Minibinder variants against a fungal RNase H type-1 domain

The starting design is a helical minibinder of 94 residues that sits across a helix and the neighbouring strands of its target, an RNase H type-1 domain-containing protein from leotiomyceta. Nothing here comes from a binding experiment: structures and outcomes alike are predictions.

Target sequence: MVFTDGSFANNQDLSSQLGYLLVLVNESDYDTQGGKFHIRGNVIHWSSTKCKRVTRSVLASETYGMVSGVDIAIAIQTTLKMITERLGLPPIPLIVCTDSYSLYECLVKLGTTNEKRLMIDIMSLRQSYERREIAEIRWINGHDNPADAFTKATPNRALERFIDTNELSIRVEGSVQRAPE

Starting binder sequence: DKKLRRKIDKALFKSLVVHRSGDPDALEKVEKIIKKELGKDLKKVIKKIEKKAKKDKIVKKEYDLGQGELKGLTSDEKVIDLIAFLFVAAMELN

Predicted starting complex, target first:
């Protein structure tokens, strides 16, 4: 599972900060019933970096944050599949979480943006979903997004709770699953 | 025990990246990562895995692979077995 976030022009030099959290987790039985999901597991990687591209919108910052997290998650997914096969475990799906409705809308509802360069990144993310590299995209509540800690000066407490307990409950605002074939 | 867990998680991620890169020296690099990140704690991790293998079928399967894997395995299979060790350690040694 990868949580992504981007902050628009929050740095002292007005550049954007990109963040993601890559976790290896199990979801509990609670997550299908009440618009929440509960995870238990480990942080295996995180990143907080200054965006090298000039960003002109909140949507651009969020999109670049997601692309960064997804790229690394896909890069390791093949090896994780080999490991789970070796151990006799089911494959581990890649689930991508964002707290940006605008980004979720662009990915799920096939919306467009007036930033032509940004559409290239959005189409790349859609293609990863079409290729089954991304199993699910979830729009989550921003106060529950642990990636917020990598992009904000005053972050929410989701990351702190997850590190302290290895568990986190996350409110879902919407999701798209690909039916298995 | 949080410090040990962070070392295991770091070693796991680095080893996953090395394997994904297709490096022909992946086995040597993964072994160096395990030694560098775990170092003195490697014996502790092995002992905890051995203890849990008595109670957990998945941990038992990884432990058995580690004990019997050396004969007939390719370099790539050895890399996968080493990374599977880190995977089990990350999942079971909270």
């Amino acid at each position: 599972m990868v949580f992504t976030d981007g902050s628009f022009a929050n740095n002292q030099d007005l550049s954007s900060q990109l963040g993601y959290l890559l976790v290896l987790v199990n979801e509990s039985d609670y997550d299908t019933q009440g618009g929440k999901f509960h995870i238990r597991g480990n942080v295996i990687h995180w990143s907080s970096t200054k965006c090298k591209r000039v960003t002109r919108s909140v949507l651009a910052s969020e999109t670049y944050g997601m692309v960064s997290g997804v790229d690394i998650a896909i890069a390791i997914q093949t090896t994780l599949k080999m490991i789970t096969e070796r151990l006799g475990l089911p494959p581990i799906p890649l689930i991508v979480c964002t707290d940006s409705y605008s980004l979720y809308e662009c990915l799920v509802k096939l919306g467009t943006t007036n930033e032509k360069r940004l559409m290239i990144d959005i189409m790349s993310l859609r293609q990863s979903y079409e290729r089954r590299e991304i199993a699910e995209i979830r729009w989550i509540n921003g106060h529950d997004n642990p990636a917020d800690a990598f992009t904000k000066a005053t972050p929410n407490r989701a990351l702190e709770r997850f590190i302290d307990t290895n568990e986190l409950s996350i409110r879902v605002e919407g999701s798209v699953q690909r039916a298995p074939e | 025990d949080k410090k040990l867990r962070r070392k295991i998680d770091k070693a796991l991620f680095k080893s996953l990246v090395v394997h994904r890169s297709g490096d022909p020296d992946a086995l040597e690099k993964v072994e160096k990562i395990i030694k560098k990140e775990l170092g003195k704690d490697l014996k502790k991790v092995i002992k905890k895995i051995e203890k849990k293998a008595k109670k957990d079928k998945i941990v038992k399967k990884e432990y058995d692979l580690g004990q019997g894997e050396l004969k007939g395995l390719t370099s790539d299979e050895k890399v996968i077995d080493l990374i599977a060790f880190l995977f089990v350690a990350a999942m079971e040694l909270n």

Binder helix 1 spans the site. Its K2 and R5 make polar contacts with target D164 and N166, D9 and F13 lie against the strands, and L16, H19 and R20 follow the target helix around A75 to M82. Binder helix 4 covers target R86, L87 and L89. From helix 5, I80, I83, F87, V88 and M91 meet nonpolar target side chains, while D81 forms a salt bridge with target R86. Each trial is compared with the baseline, the best design up to that point.

Trial 1 makes L70->E in a binder loop, for a large predicted gain. Neither side chain holds a steady contact with the target, so the contacts do not explain the result. One possibility is that a charged residue suits this loop better than a greasy one. E70 becomes part of the baseline.

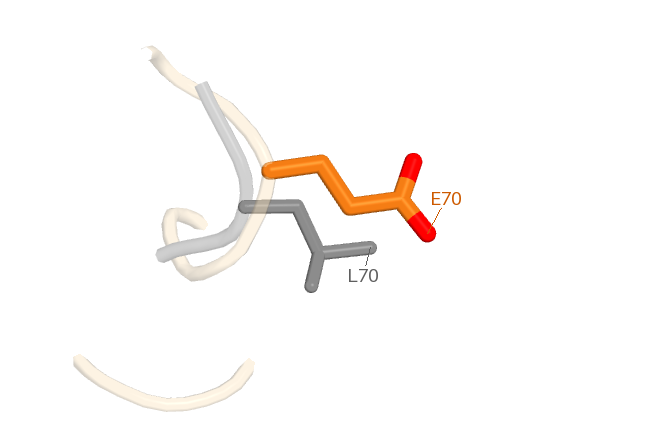
L70->E, with the old side chain in gray and the new one in orange; target residues are blue in close-ups, but none is near enough to appear here. Each close-up shows one of several predicted models, with close polar atoms joined by dashes; the discussion ignores those that don't recur across predictions.

Trial 2, F13->T in helix 1, brings a large predicted loss. The phenylalanine nestles among target L22, I44, H45 and I72, where strands and helix meet, and with threonine the binder cannot be placed with confidence. A small, partly polar side chain probably leaves that mostly hydrophobic site unfilled.

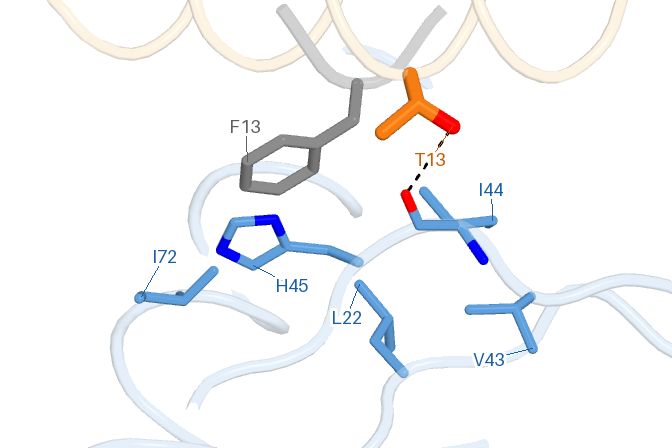
F13->T beside target L22, V43, I44, H45 and I72.

Trial 3 tests F13->I, and the predicted loss is large. The ring's packing around target I44 and I72 gives way to an uncertain binding mode. Since isoleucine is nonpolar, hydrophobicity alone seems insufficient; its short, branched shape may lack the reach and flat face of a ring.

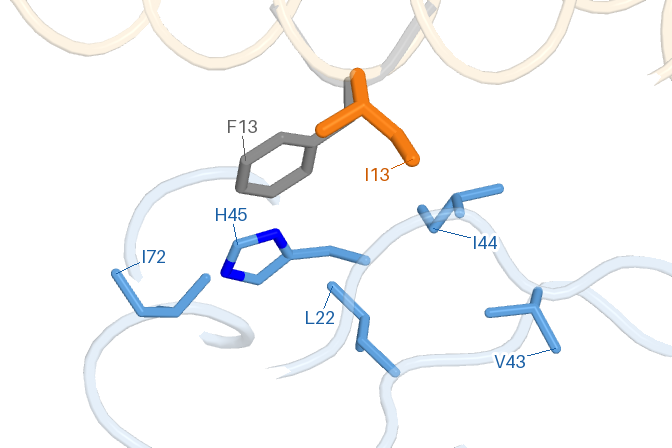
F13->I, overlaid on the earlier design's pose, with target L22, V43, I44, H45 and I72.

In trial 4, D76->L in helix 5 gives a predicted loss. The aspartate only grazes target M82, and leucine finds no lasting contact at all. The mutation likely trades a well-solvated charge for nonpolar surface that the target does not bury.

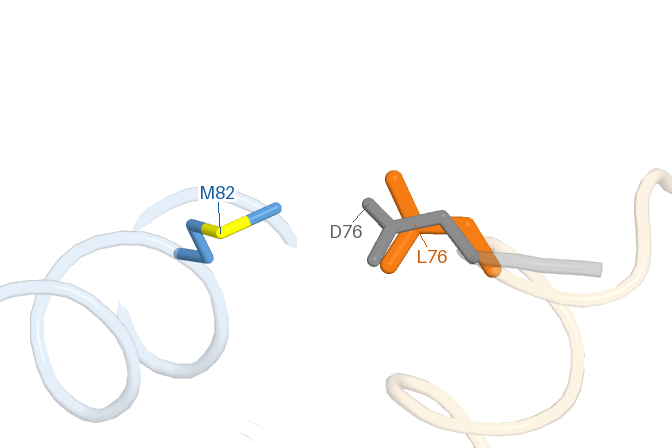
D76->L near target M82.

Trial 5 introduces F13->E, with a large predicted loss. No reliable docking remains once the ring is gone. Glutamate would have to shed water to sit among target L22, I44 and I72, which presumably makes it a poor substitute.

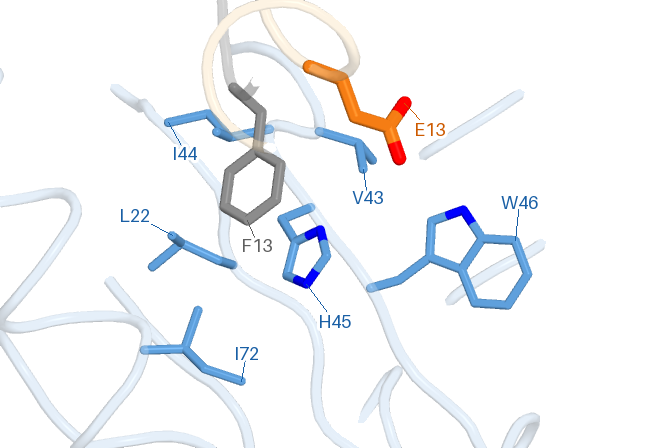
F13->E with target L22, V43, I44, H45, W46 and I72.

Trial 6 puts F87->P into helix 5, and a large predicted loss follows. Binder F87 fills a hydrophobic patch made of target L24, L80, I83, L87 and I92, whereas the proline variant has no well-defined position on the target. Proline removes the ring and lacks the backbone NH used in helical hydrogen bonding, so both packing and helix shape may suffer.

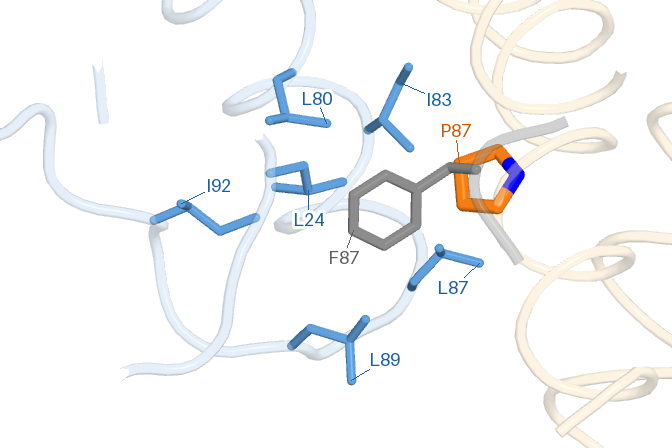
F87->P among target L24, L80, I83, L87, L89 and I92.

Trial 7, F87->L, comes out as a predicted loss. Of the patch that phenylalanine covers, leucine reaches only target I83, and binder V88 also comes away from target L87. Leucine suits both a helix and a nonpolar site, which may be why it costs less than proline, but it appears too small to span the patch.

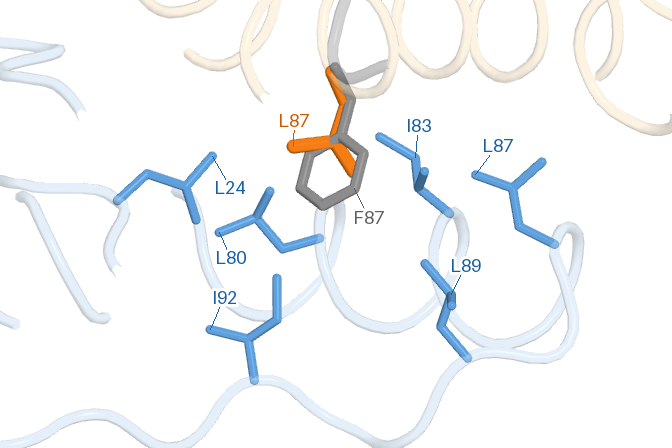
F87->L facing target L24, L80, I83, L87, L89 and I92.

Trial 8 makes I58->F in helix 4, at a predicted loss. Both residues rest on target L89, so the ring finds no new partner, while binder K61 loses its contact with target L87. The added bulk may nudge this helix out of place.

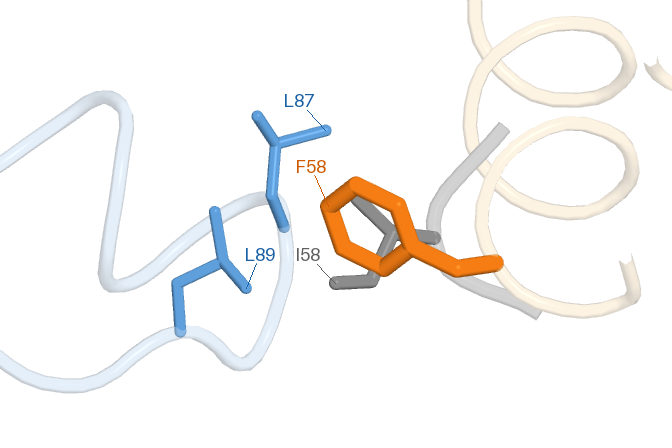
I58->F next to target L87 and L89.

Trial 9 combines D9->I and H19->N in helix 1 with E62->D in helix 4, and the result is a large predicted loss. I9 keeps the contact with target N42 and extends to target I44, which binder F13 stops touching. N19 retains the hydrogen bond to target T79 but loses histidine's packing against M82, and the shorter D62 only brushes target L87, where glutamate packs. Binder R5 also moves its hydrogen bond from target N166 to N42. Thinner packing is a plausible cause, but no single mutation can be blamed.

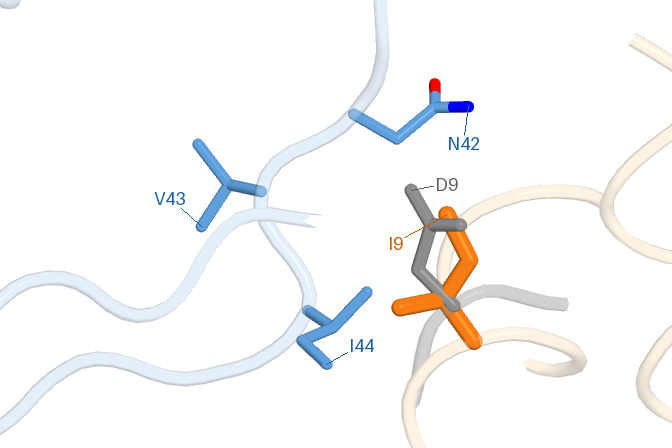
D9->I with target N42, V43 and I44.

In trial 10, A84->I in helix 5 produces a large predicted loss. Alanine tucks against target L87, while isoleucine presses on target I83 and R86. Binder I58, K61 and L65 lose their contacts with target L89, L87 and R86, although binder K2 gains packing against target D164. The larger side chain seems to act as a wedge that lifts helix 4 off the target.

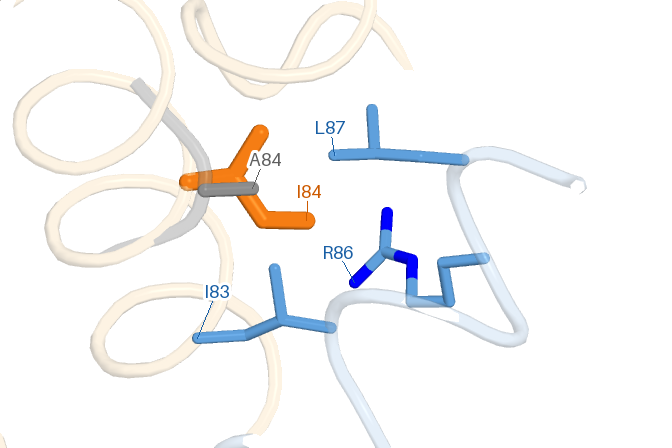
A84->I beside target I83, R86 and L87.

Trial 11 joins F13->L with I80->W and A90->T in helix 5, for a large predicted loss. In the baseline, F13 occupies its site by the strands, I80 lies on target M82, I83 and R86, and the A90 backbone hydrogen-bonds to target N42. The variant's placement is too uncertain to assign new contacts. Losing the ring at 13 could be enough, judging by earlier trials, but crowding from the other mutations may contribute.

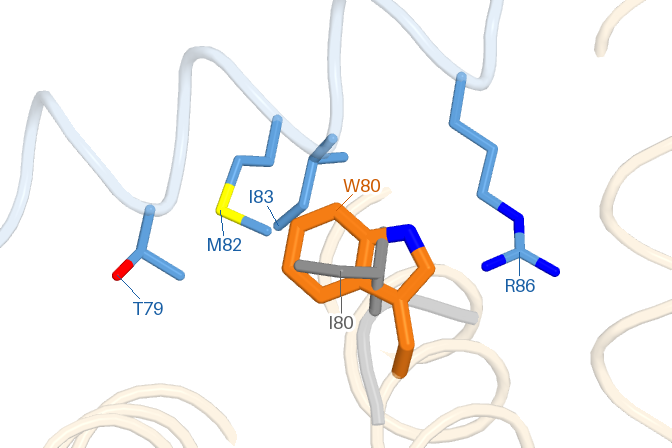
I80->W with target T79, M82, I83 and R86.

Trial 12 carries F13->Y, F87->M and M91->G, and shows a large predicted loss. The mutations alter the ring beside target I44 and H45, replace the ring on the hydrophobic patch, and remove a helix 5 side chain that touches target L24. No dependable complex emerges. Flexible methionine may fill the patch poorly and glycine may loosen the helix, but the individual effects cannot be separated.

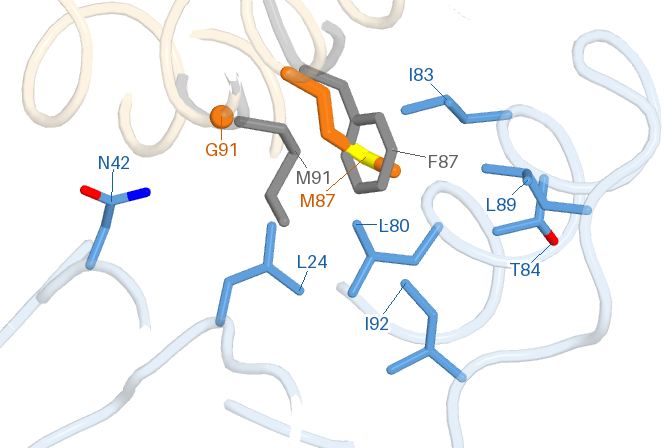
F87->M and M91->G near target L24, N42, L80, I83 and I92.

Trial 13 is D9->Y in helix 1, a predicted loss. Where aspartate simply rests on target N42, tyrosine also hydrogen-bonds to it and reaches I44, and binder R5 settles against N42 too. However, binder F13 loses target L22, and the binder A90 backbone loses its hydrogen bond to N42. The new contacts apparently displace more useful ones.

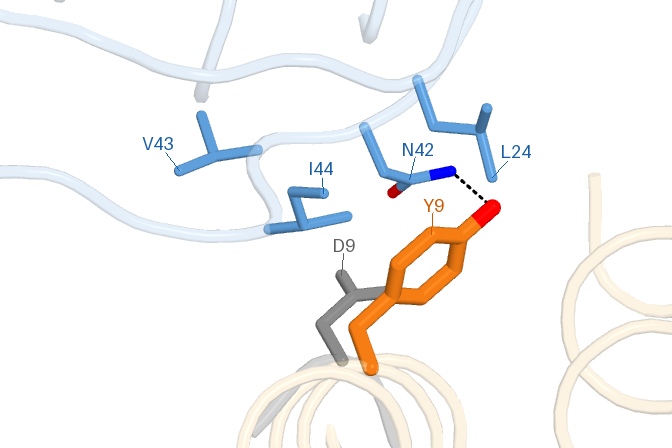
D9->Y alongside target L24, N42, V43 and I44.

Trial 14 applies D9->I, F13->Q and R20->L along helix 1, and the predicted loss is large. The original residues touch target N42, the site around I44, and A75, respectively; the variant finds no convincing seat. A polar amide in place of the ring is a likely contributor, though it is not tested alone. The baseline still differs from the start only by L70->E.

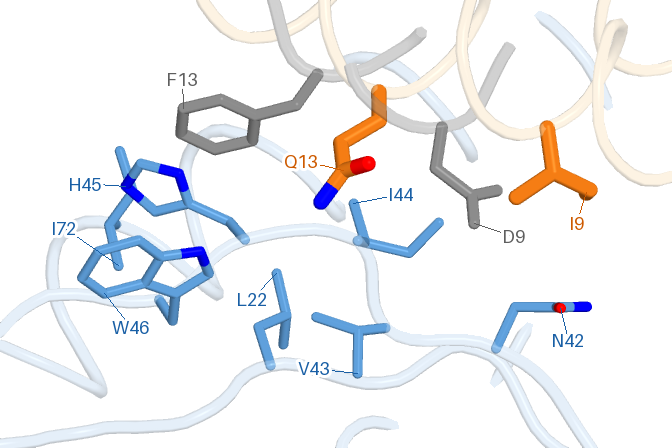
F13->Q and D9->I with target L22, N42, I44, H45 and I72.

Trial 15 groups F13->Y, R20->A and E62->A, yielding a predicted gain. Y13 keeps a ring against target I44 and, in this model, packs against and hydrogen-bonds to N42 in place of the contacts with L22, H45 and I72. A20 touches target I76 as well as A75, while A62 hardly reaches target L87, on which glutamate rests. Binder E70 now forms a salt bridge with target R86, although binder K61 brings its own positive charge near that arginine. Binder R5, D9 and L16 lose contacts with target N166, N42 and I76, respectively.

The gain belongs to the set, and all three mutations enter the baseline. Tyrosine is evidently tolerated here, which suggests that the loss in trial 12 owes more to the helix 5 mutations or to that particular combination.

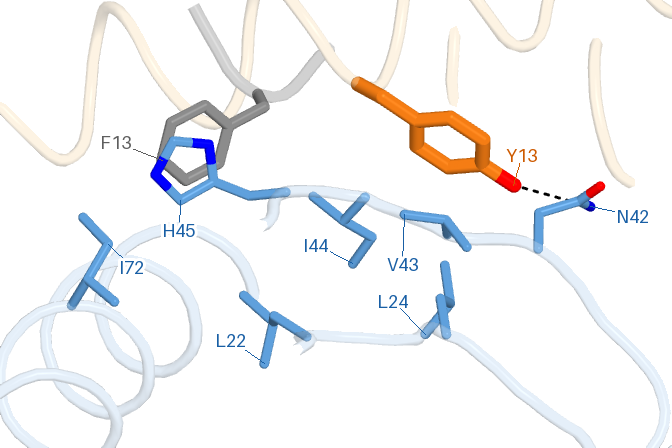
F13->Y among target L22, L24, N42, V43, I44, H45 and I72.

Trial 16 makes V17->M in helix 1, and the outcome is a predicted gain. Valine touches target H45, whereas the longer, flexible methionine reaches I72 and I76 on the target helix, probably burying more nonpolar surface. Binder K2 gains a salt bridge with target D164, binder D9 takes over from Y13 in packing against and hydrogen-bonding to target N42, and binder A20 leaves target A75. M17 is kept.

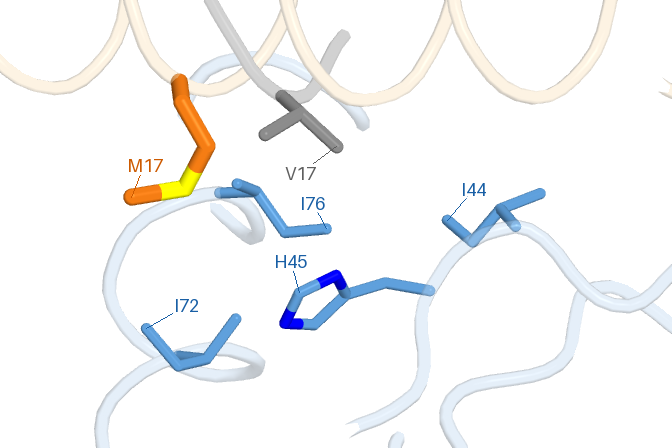
V17->M with target I44, H45, I72 and I76.

The trial 16 design is the best overall. It carries F13->Y, V17->M, R20->A, E62->A and L70->E, has a confidently modelled interface, and represents a large predicted gain over the start.

Final binder sequence: DKKLRRKIDKALYKSLMVHASGDPDALEKVEKIIKKELGKDLKKVIKKIEKKAKKDKIVKKAYDLGQGEEKGLTSDEKVIDLIAFLFVAAMELN

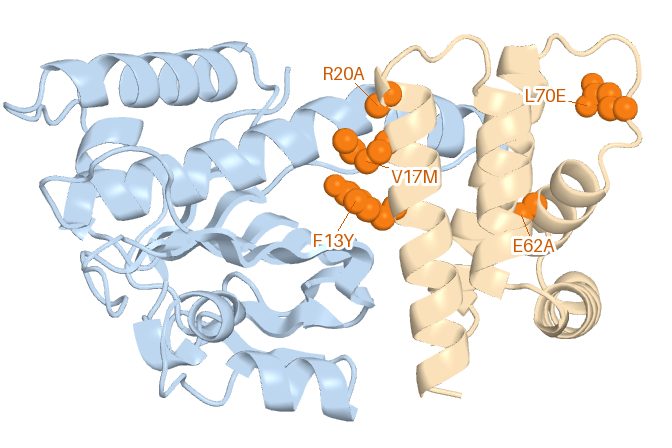
The whole final complex, with the target in pale blue, the binder in pale orange and the side chains that differ from the start as orange spheres.

For this target, the predictions favor a binder built on two aromatic anchors. Position 13 calls for phenylalanine or tyrosine against target L22, I44, H45 and I72, with the final tyrosine also hydrogen-bonding to H45; every variant without a ring there shows a large predicted loss. Position 87 does best with phenylalanine across target L24, L80, I83, L87 and I92. Nonpolar binder residues L16, M17 and A20 cover the target helix around I76, with methionine preferred to valine at 17. Around this core, the best model pairs binder D81 and E70 with target R86 and binder K2 with target D164, and it hydrogen-bonds binder H19 to target T79 and binder D9, N94 and the A90 backbone to target N42.

The predictions also favor acidic residues over leucine at binder positions 70 and 76, and a small side chain at 84. They argue against shrinking either anchor, putting proline at 87, or adding bulk at 9, 58 or 84, where larger side chains come with the loss of contacts that other binder residues already make.